# Fitting an antibody to a loop on a TonB-dependent receptor

How does an antibody grip a loop that offers little besides backbone and nonpolar side chains? That is the problem at this site on a TonB-dependent receptor from Rhodanobacteraceae, where such a loop runs between a strand and a helix, with a few charged groups nearby. All structures and outcomes here are model predictions, untested at the bench.

Target: MSNVSGKTSNGFTYEADYQPASAGRINWTATFRHKGDYAGMRHGCVHGMLGIPAEAVDEAVKVDIESTWTDAA

Starting antibody Fv: VH: QVQLLQSGAELVRPGASVTLSCKASGYTSTSGYIHWVKQTPVRGLDWIGAFDTITGYEASNQKVKGRAILTADKSSSTAYMELRSLTSEDSAVYYCTRVSLSFALDVWGTGTTVTVSS VL: DVLMTQTPLSLPVSLGGQASISCRSSQSLLQSSGNILLEWYLQKPGQSPKLLIYKASNRASGVPDRFSGSGSGTDFTLKISRVETEDLGVYYCFQAYDAPGTFGGGTKLEIK

Predicted complex (target, then binder):
């Protein structure tokens, strides 16, 4: 289990956990907050994880998480 | 300028095991995944599996599950594939390969020929 | 597993001519990031495979611009303009989207 956190372009913060790759995929769960208040939770899956350098995995997961939250208002 | 130096040709009997090695040079604390690819004239290229030399995570093709063991020795920058219970269908050239600058398999070893004689 | 269907199996061309190789995947190779995880490789006789194209359309370092990759969804094309003798060999597409990674069956480029 690995953890990442960040901000979306529309001002939400998130904290997420992700599993080791399975079948070239990484499953993640992220909790989103706005100004500290709970805003929602998402589950997702990043494909293509065996073709990416290990040091780039955290960023790939963060990009996927952030792309799924752009319409949450 | 990463290079992958593969071990020499193997002649083995059916039912035996073989261990192939793949030594990285110019490869330090960067990407940890080493991939293994099988080549035969009939099937062309077949991906066998990958091993993350940093975390120890292993993925392998279902076709070889339980027979292929992927490992590495960090101190020598060497990855290994042990293939057990060999049959004539395992006669092939085996490549190791890895992702580098192109985010794709852009560094390939020279290949190891395995011949399983009846 | 993602099936990669590559055509033609053999492609005779004239020197200086154009070649076009097709690859079809059994499912989309599009990541949510917008990257398309389709790669092209060339194996010349007696050599290891060599990366030509990654992410469907990006040329690898040192690959001449007469090689171009295109496509989206499930249909992909590698085009080679002004074919030279150095281009002869077997071309493979490869999907890096899911494990197991899978190659197409190959296309042998040869002079007619």
């Amino acid at each position: 289990m690995s953890n990442v956190s960040g901000k979306t372009s529309n001002g939400f913060t998130y904290e997420a956990d992700y599993q080791p790759a399975s079948a070239g995929r990484i499953n993640w769960t992220a909790t989103f907050r706005h100004k500290g208040d709970y805003a929602g939770m998402r589950h997702g899956c990043v494909h293509g994880m065996l073709g990416i350098p290990a040091e780039a995995v955290d960023e790939a997961v963060k990009v996927d998480i952030e792309s799924t939250w752009t319409d949450a208002a | 300028q990463v290079q992958l130096l593969q071990s020499g040709a193997e002649l083995v009997r059916p039912g035996a095991s073989v261990t192939l090695s793949c030594k990285a040079s110019g490869y330090t604390s960067t990407s940890g995944y080493i991939h293994w690819v099988k080549q035969t004239p009939v099937r062309g290229l077949d991906w066998i599996g990958a091993f993350d030399t940093i975390t120890g995570y292993e993925a392998s093709n279902q076709k070889v599950k339980g027979r292929a063991i992927l490992t590495a020795d960090k101190s020598s920058s060497t990855a290994y594939m042990e293939l057990r219970s060999l049959t004539s269908e395992d006669s092939a050239v085996y490549y190791c390969t890895r992702v580098s600058l192109s985010f794709a398999l852009d560094v390939w070893g020279t290949g190891t020929t395995v011949t399983v004689s009846s | 597993d993602v099936l990669m269907t590559q055509t033609p199996l053999s492609l005779p061309v004239s020197l200086g001519g154009q070649a076009s190789i097709s690859c079809r995947s059994s499912q989309s190779l599009l990541q949510s990031s917008g990257n398309i995880l389709l790669e092209w490789y060339l194996q010349k006789p007696g050599q290891s495979p060599k990366l030509l194209i990654y992410k469907a359309s990006n040329r690898a370092s040192g690959v001449p611009d007469r090689f171009s990759g295109s496509g989206s969804g499930t249909d992909f094309t590698l085009k080679i303009s002004r074919v030279e003798t150095e281009d002869l060999g077997v071309y493979y597409c490869f999907q890096a989207y899911d494990a197991p990674g899978t190659f197409g069956g190959g296309t042998k480029l040869e002079i007619k």

Numbering is sequential along each chain. Antibody residues are marked heavy or light, and unmarked residues belong to the target. Each round is compared with the template, the best design so far.

At the start, the heavy chain lies against L50, G51 and P53 of the target's central loop. The light chain meets H47 and G48 and reaches outward to A23, R25 and D64.

## The central loop and its flanks

Round 1. What follows from heavy V99P, heavy F103Y and light A96L, all in the CDR3 loops?

Result: The calculation favors the trio, which becomes the template. Heavy P99 keeps the valine's contact with G51 but loses P53, while heavy Y103 adds I52 to the phenylalanine's contact with P53. Light L96 reaches L50, where alanine only grazed G48. Fuller coverage of the nonpolar loop probably helps, though no single substitution can be credited.

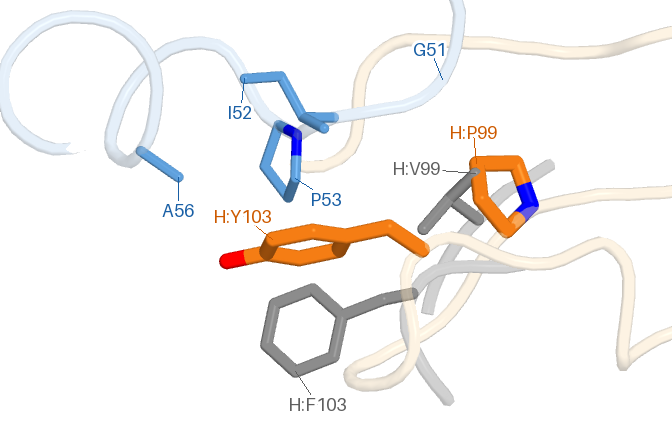
Heavy F103Y and V99P beside target G51, I52, P53 and A56, with old side chains gray, new ones orange and the target blue. Only one of the repeated predictions is pictured each time, with dashes for its possible hydrogen bonds; the text counts only contacts that most of the models share.

Round 2. How do heavy Y33N in CDR1 and light Y97F in CDR3 fare?

Result: The calculation is about neutral, and the template stays. Heavy N33 keeps L50 but gives up G51. Light F97 loses the hydrogen bond to H47, yet still rests against it and bonds backbone to backbone with G48. Nearby gains and losses may offset each other, and the light Y97 hydroxyl looks dispensable.

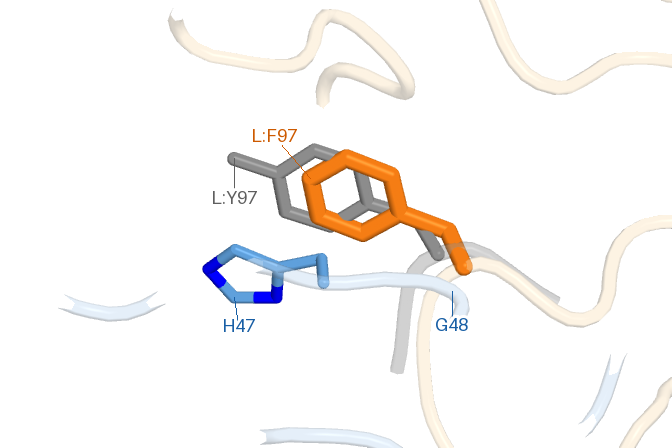
Light Y97F beside target H47 and G48.

Round 3. What about heavy Y57F in CDR2 with light A99P in CDR3?

Result: The pair is strongly disfavored, and no reliable complex emerges. In the template, both residues hydrogen-bond to the A23 backbone. Phenylalanine lacks tyrosine's hydroxyl and proline has no backbone NH, so either could loosen this edge.

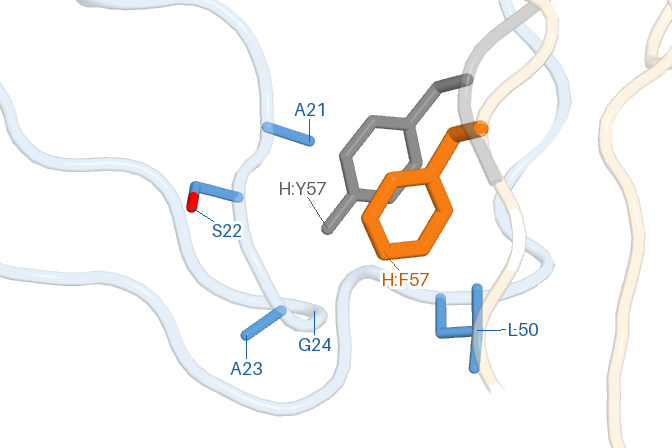
Heavy Y57F near target A21, S22, A23 and L50.

Round 4. Where do the CDR1 substitutions heavy Y33S and light S33G lead?

Result: They are disfavored. Heavy S33 gains a hydrogen bond to the G51 backbone but leaves L50, which heavy A59 also ceases to touch. Light position 33 only skims the helix, before and after. Reduced coverage of L50 is a plausible cost.

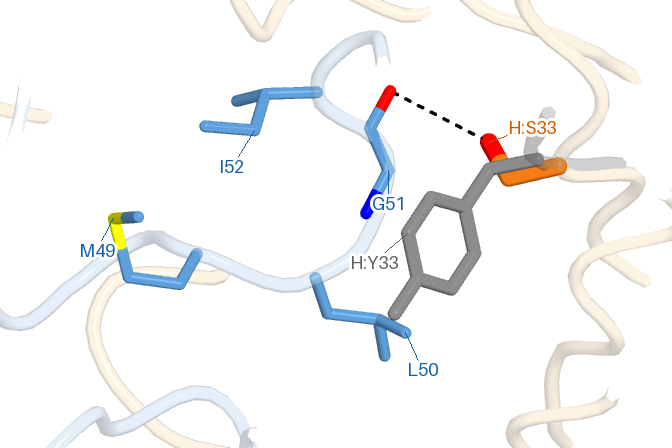
Heavy Y33S beside target L50, G51 and I52.

## The strand at H47 and the helix at D64

Round 5. What happens with heavy Y33W and light Y97D?

Result: The calculation weighs heavily against them and finds no dependable placement. Tryptophan enlarges the ring that lay on L50 and G51, while aspartate replaces the ring against H47 with a small charged group. Without a credible structure, the cause stays open.

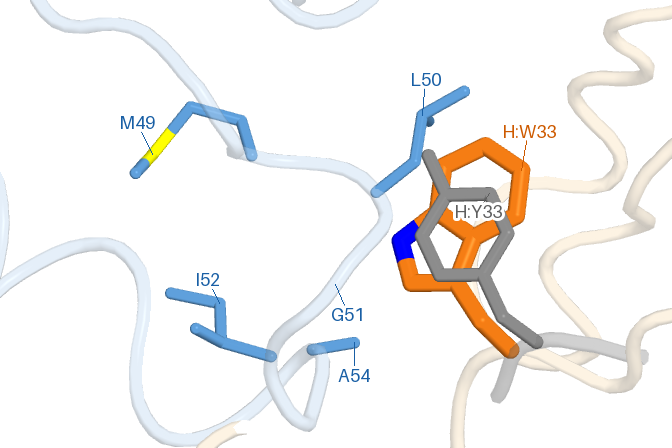
Heavy Y33W near target L50, G51 and I52.

Round 6. What do heavy T30K and light S32R, one in each CDR1, bring?

Result: This pair is favored and carried forward. Light S32 offered a hydrogen bond to D64, whereas arginine forms a salt bridge with it and lies along D64, S67 and T68. A long, positive side chain suits an acidic helix face. Heavy K30 settles against P53 and E55, which threonine hardly reached, and heavy S31 gains contacts with G51 and P53, so both chains may contribute.

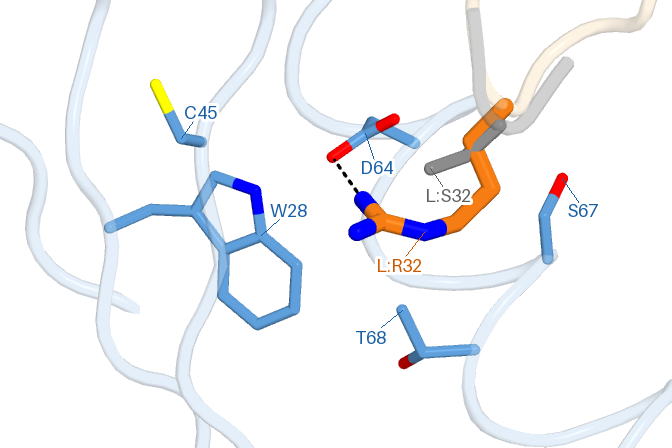
Light S32R beside target D64, S67 and T68.

Round 7. How does the design respond to heavy P99V, heavy Y103G and light R32S?

Result: The calculation disfavors the set. Valine still touches G51, but glycine abandons the tyrosine's contacts with I52 and P53. Serine trades the salt bridge and helix packing for a hydrogen bond to D64. Thinner contact on both loop and helix probably explains the decline.

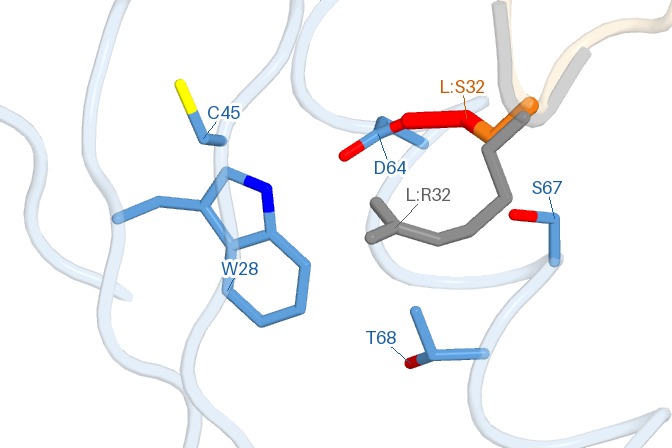
Light R32S beside target D64, S67 and T68.

Round 8. What comes of heavy Y57H, heavy Y103F and light Y97I?

Result: These are disfavored. Heavy H57 moves to P20, giving up L50 and the hydrogen bond to A23. Heavy F103 keeps I52 and P53 and adds A56, and light I97 preserves the contacts with H47 and G48. Losing A23 may matter, but contacts elsewhere are both gained and lost.

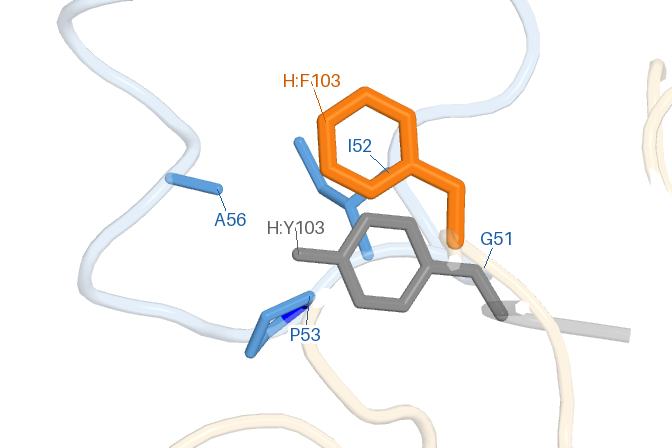
Heavy Y103F beside target I52, P53 and A56.

## The light-chain loops and the A23 edge

Round 9. Suppose we introduce light Q31S, light R32S and light A99S?

Result: The triple is strongly disfavored, with no trustworthy binding arrangement predicted. In the template, these positions hold the H47 backbone, D64 and A23, respectively. Serine is much shorter than glutamine or arginine, so neighboring anchors may weaken together.

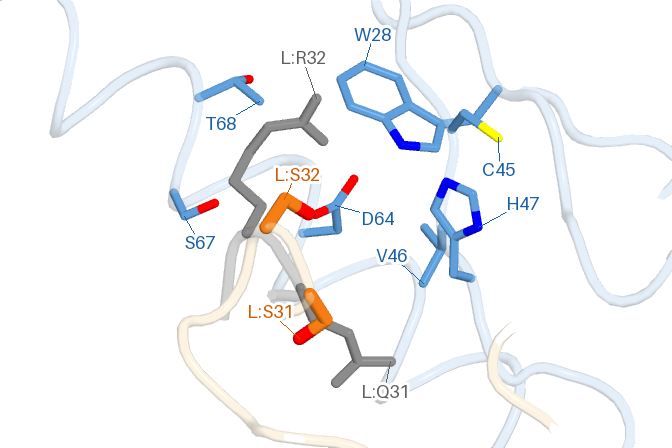
Light R32S and Q31S near target H47, D64, S67 and T68.

Round 10. What is the effect of heavy P99S with light L37H in CDR1?

Result: The calculation disfavors them by a wide margin. Histidine rests on G48, which leucine only brushed, but serine loses the proline's hold on G51. Heavy K30 also leaves E55, and heavy S31 its packing on P53. Proline may help shape heavy CDR3, although the histidine could share the blame.

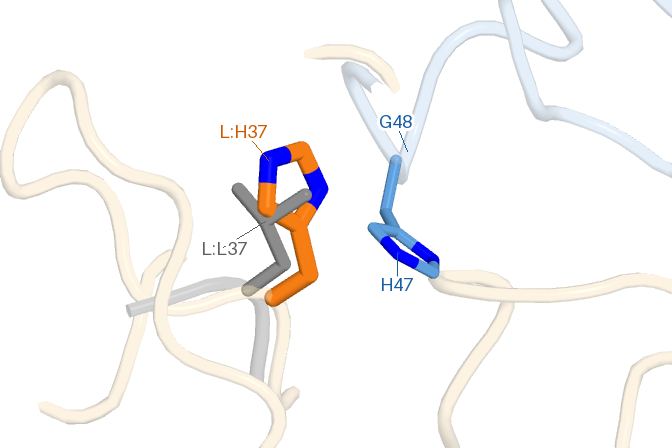
Light L37H beside target H47 and G48.

Round 11. How are light R32L and light Y97P received?

Result: They are heavily disfavored, and the complex cannot be placed with confidence. Leucine cannot form a salt bridge with D64. Proline removes the ring against H47 and constrains a backbone that bonds with G48. Either could be damaging.

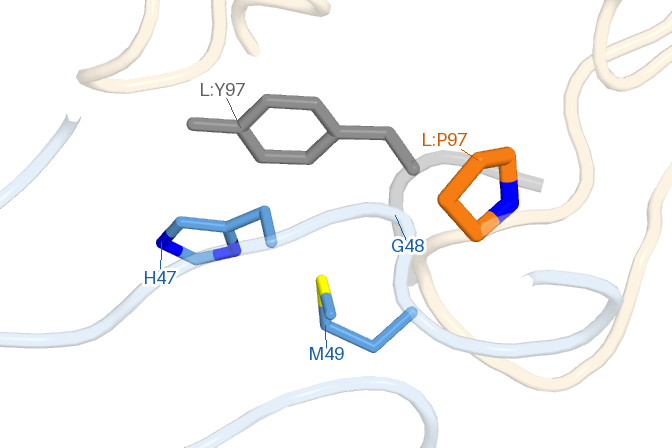
Light Y97P, laid onto the earlier design's pose, near target H47, G48 and M49.

Round 12. What do we get from heavy S29F in CDR1 and heavy Y57E?

Result: The calculation favors the pair, making it the template. Glutamate keeps the hydrogen bond to the A23 backbone, plausibly by accepting from its NH, but drops the tyrosine's contact with L50. Heavy H35 now packs against L50 and bonds to its backbone, and heavy P99 reaches I52, while heavy K30 and heavy S31 lose contacts. Heavy position 29 has no consistent target contact before or after, so any effect there is presumably indirect.

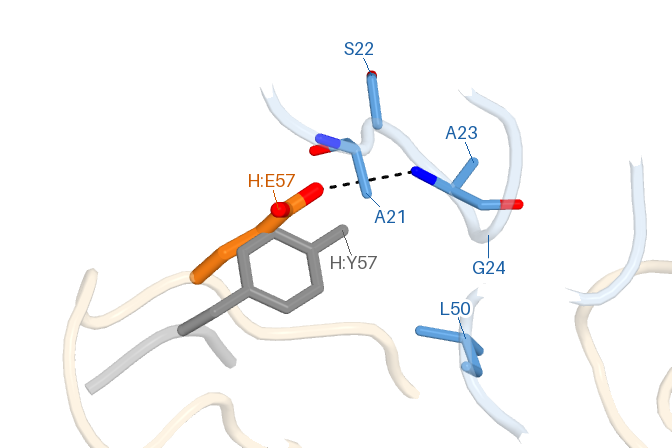
Heavy Y57E near target A21, S22, A23 and L50.

Round 13. Where do heavy Y103F, light Q31D and light D98G take us?

Result: The set is sharply disfavored and yields no convincing complex. In this template, heavy Y103 spans G48, M49 and I52 and bonds backbone to backbone with G51; phenylalanine removes only its hydroxyl. Light D31 lacks the amide that bonded to the H47 backbone. Light G98 can supply neither the salt bridge to R25 nor a side-chain bond to H47. These polar losses are likely suspects.

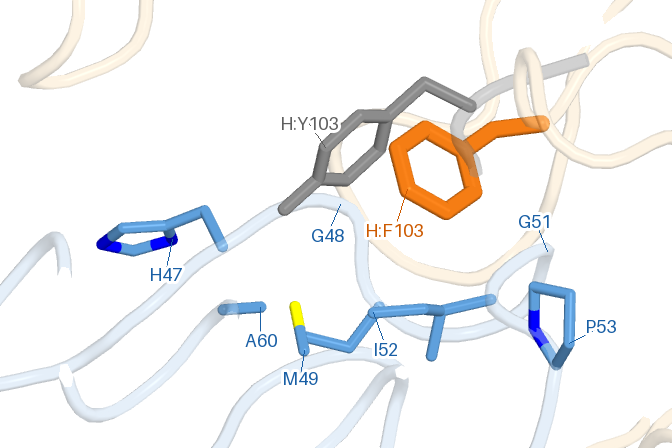
Heavy Y103F near target G48, M49, G51 and I52.

## Heavy CDR3 and light CDR1

Round 14. What if heavy S102G accompanies light R32S?

Result: The calculation strongly disfavors this. Serine at heavy 102 lay against I52, and glycine merely skirts the loop. Light S32 again has only a hydrogen bond to D64. Both positions lose packing, and glycine may also loosen heavy CDR3.

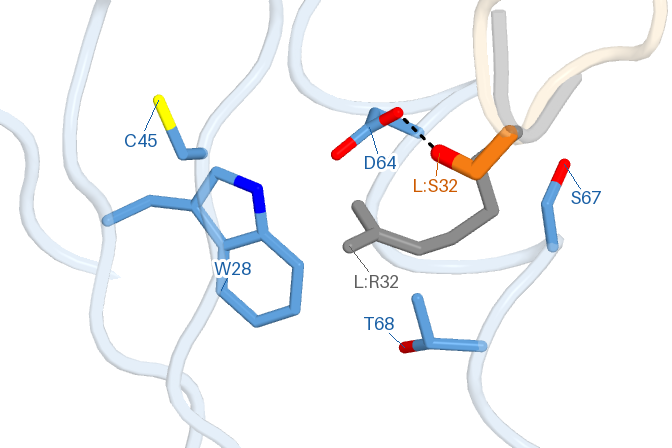
Light R32S beside target D64, S67 and T68.

Round 15. How do heavy Y103M and light Y97L compare with the tyrosines?

Result: They are disfavored by a large margin. Methionine retains I52 but loses G48, M49 and the backbone bond with G51. Leucine keeps the contacts with H47 and G48. The visible loss lies at heavy 103, suggesting that a broad ring fits the loop better, though leucine may also cost something.

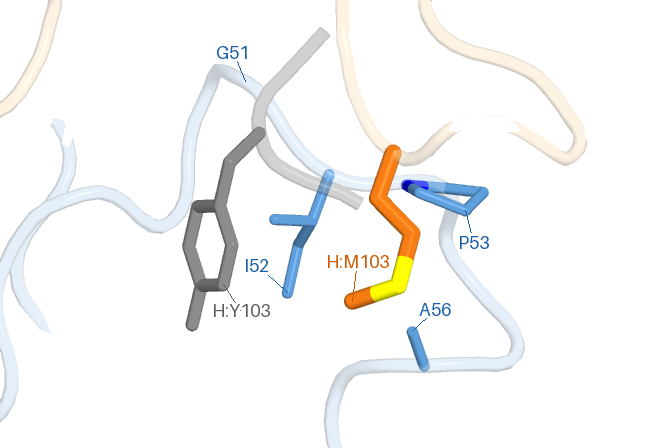
Heavy Y103M near target G51, I52 and P53, with the old binder laid onto the new pose.

Round 16. What do light Q31S and light R32S do as a pair?

Result: The calculation comes down hard against them. Light S31 loses the H47 backbone and finds no stable partner. Light S32 bonds to D64 without covering the helix, and heavy Y103 slips off M49. Round 9 included these substitutions, so its light A99S is not needed for a steep decline.

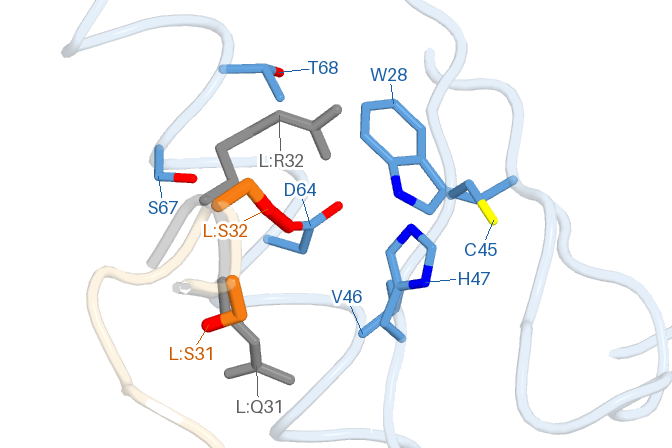
Light R32S and Q31S near target H47, D64, S67 and T68.

Round 17. What happens with heavy P99F and light A99F?

Result: Together they are strongly disfavored. Light F99 presses on A23, which alanine now only grazes. Heavy F99 touches G51 but loses I52 and P53. Although heavy Y33 and heavy L101 gain contacts, heavy H35 releases L50 and heavy Y103 leaves G48. The added bulk may disturb how the loop sits.

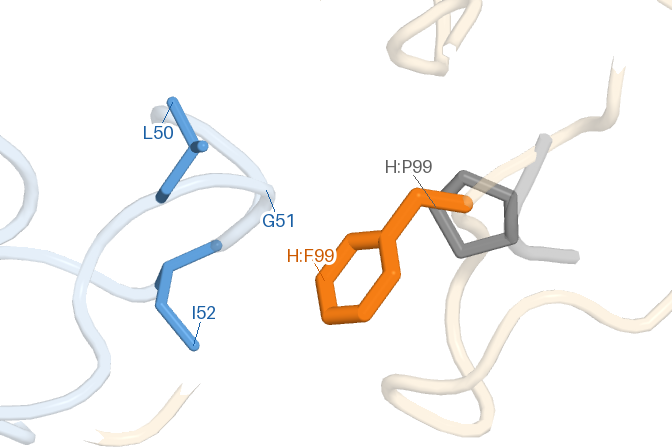
Heavy P99F near target L50, G51 and I52, with the old binder laid onto the new pose.

Round 18. What follows from heavy Y33W, light R32N and light L96M?

Result: The set is neither favored nor disfavored, and the template stands. The antibody shifts, with tryptophan keeping L50 and adding G51 and a bond to the I52 backbone. Asparagine lacks the salt bridge but hydrogen-bonds to D64 and packs on D64 and T68, while methionine keeps L50. Heavy H35 loses L50 and heavy P99 loses I52, so gains and losses may cancel. Tryptophan's acceptance here casts suspicion on light Y97D in round 5.

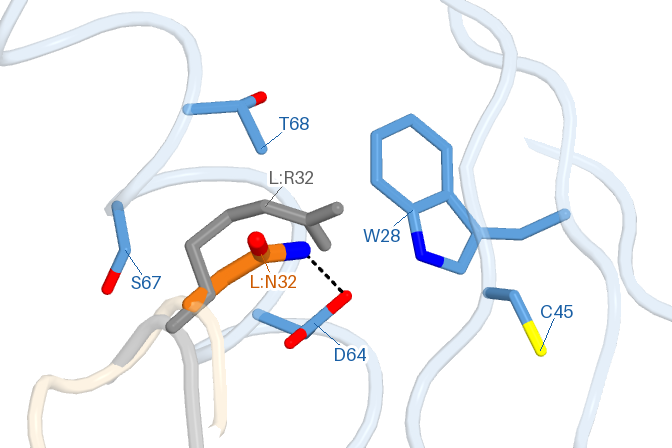
Light R32N beside target D64, S67 and T68.

## What the site asks of a binder

The best design is the template from round 12, which the calculation strongly favors over the start and models with a confident interface. It carries heavy S29F, T30K, Y57E, V99P and F103Y, and light S32R and A96L.

Final antibody Fv: VH: QVQLLQSGAELVRPGASVTLSCKASGYTFKSGYIHWVKQTPVRGLDWIGAFDTITGEEASNQKVKGRAILTADKSSSTAYMELRSLTSEDSAVYYCTRPSLSYALDVWGTGTTVTVSS VL: DVLMTQTPLSLPVSLGGQASISCRSSQSLLQRSGNILLEWYLQKPGQSPKLLIYKASNRASGVPDRFSGSGSGTDFTLKISRVETEDLGVYYCFQLYDAPGTFGGGTKLEIK

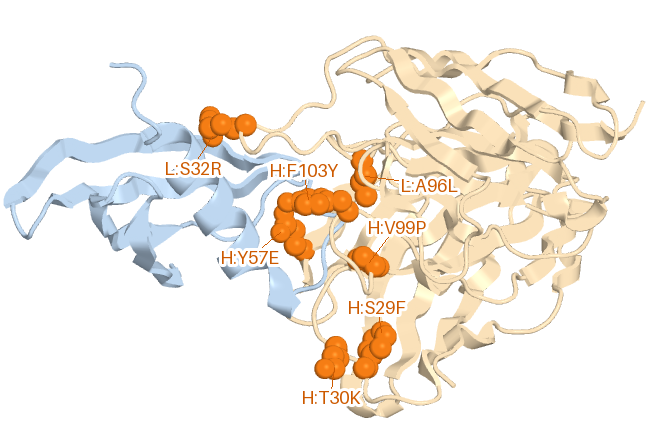
The whole final complex, with the target pale blue, the antibody pale orange and side chains that differ from the start as orange spheres.

Because substitutions came in groups, preferences at individual positions are inferences. On the central loop, the predictions favor close packing joined to backbone hydrogen bonds. Heavy Y33, H35 and W47 and light L96 surround L50, while compact heavy P99, heavy S102 and the ring of heavy Y103 cover I52 and its neighbors. The backbones of heavy Y103 and A104 bond with G51.

Around the loop, they favor polar partners with enough reach: light Q31 for the H47 backbone, acidic light D98 for R25 and a hydrogen-bonding group such as heavy E57 for A23. Light 32 is best served by a polar side chain that also packs against the D64 helix, preferably arginine, with asparagine tolerated in one combination. Light 97 appears to suit an aromatic ring against H47, with or without a hydroxyl.

The calculation disfavors combinations that shorten light 31 or 32 to serine, remove the ring at heavy 103 or light 97, or replace heavy P99 or light A99. Extra bulk or an extra hydrogen bond is no assurance of better predicted binding when the surrounding fit is lost.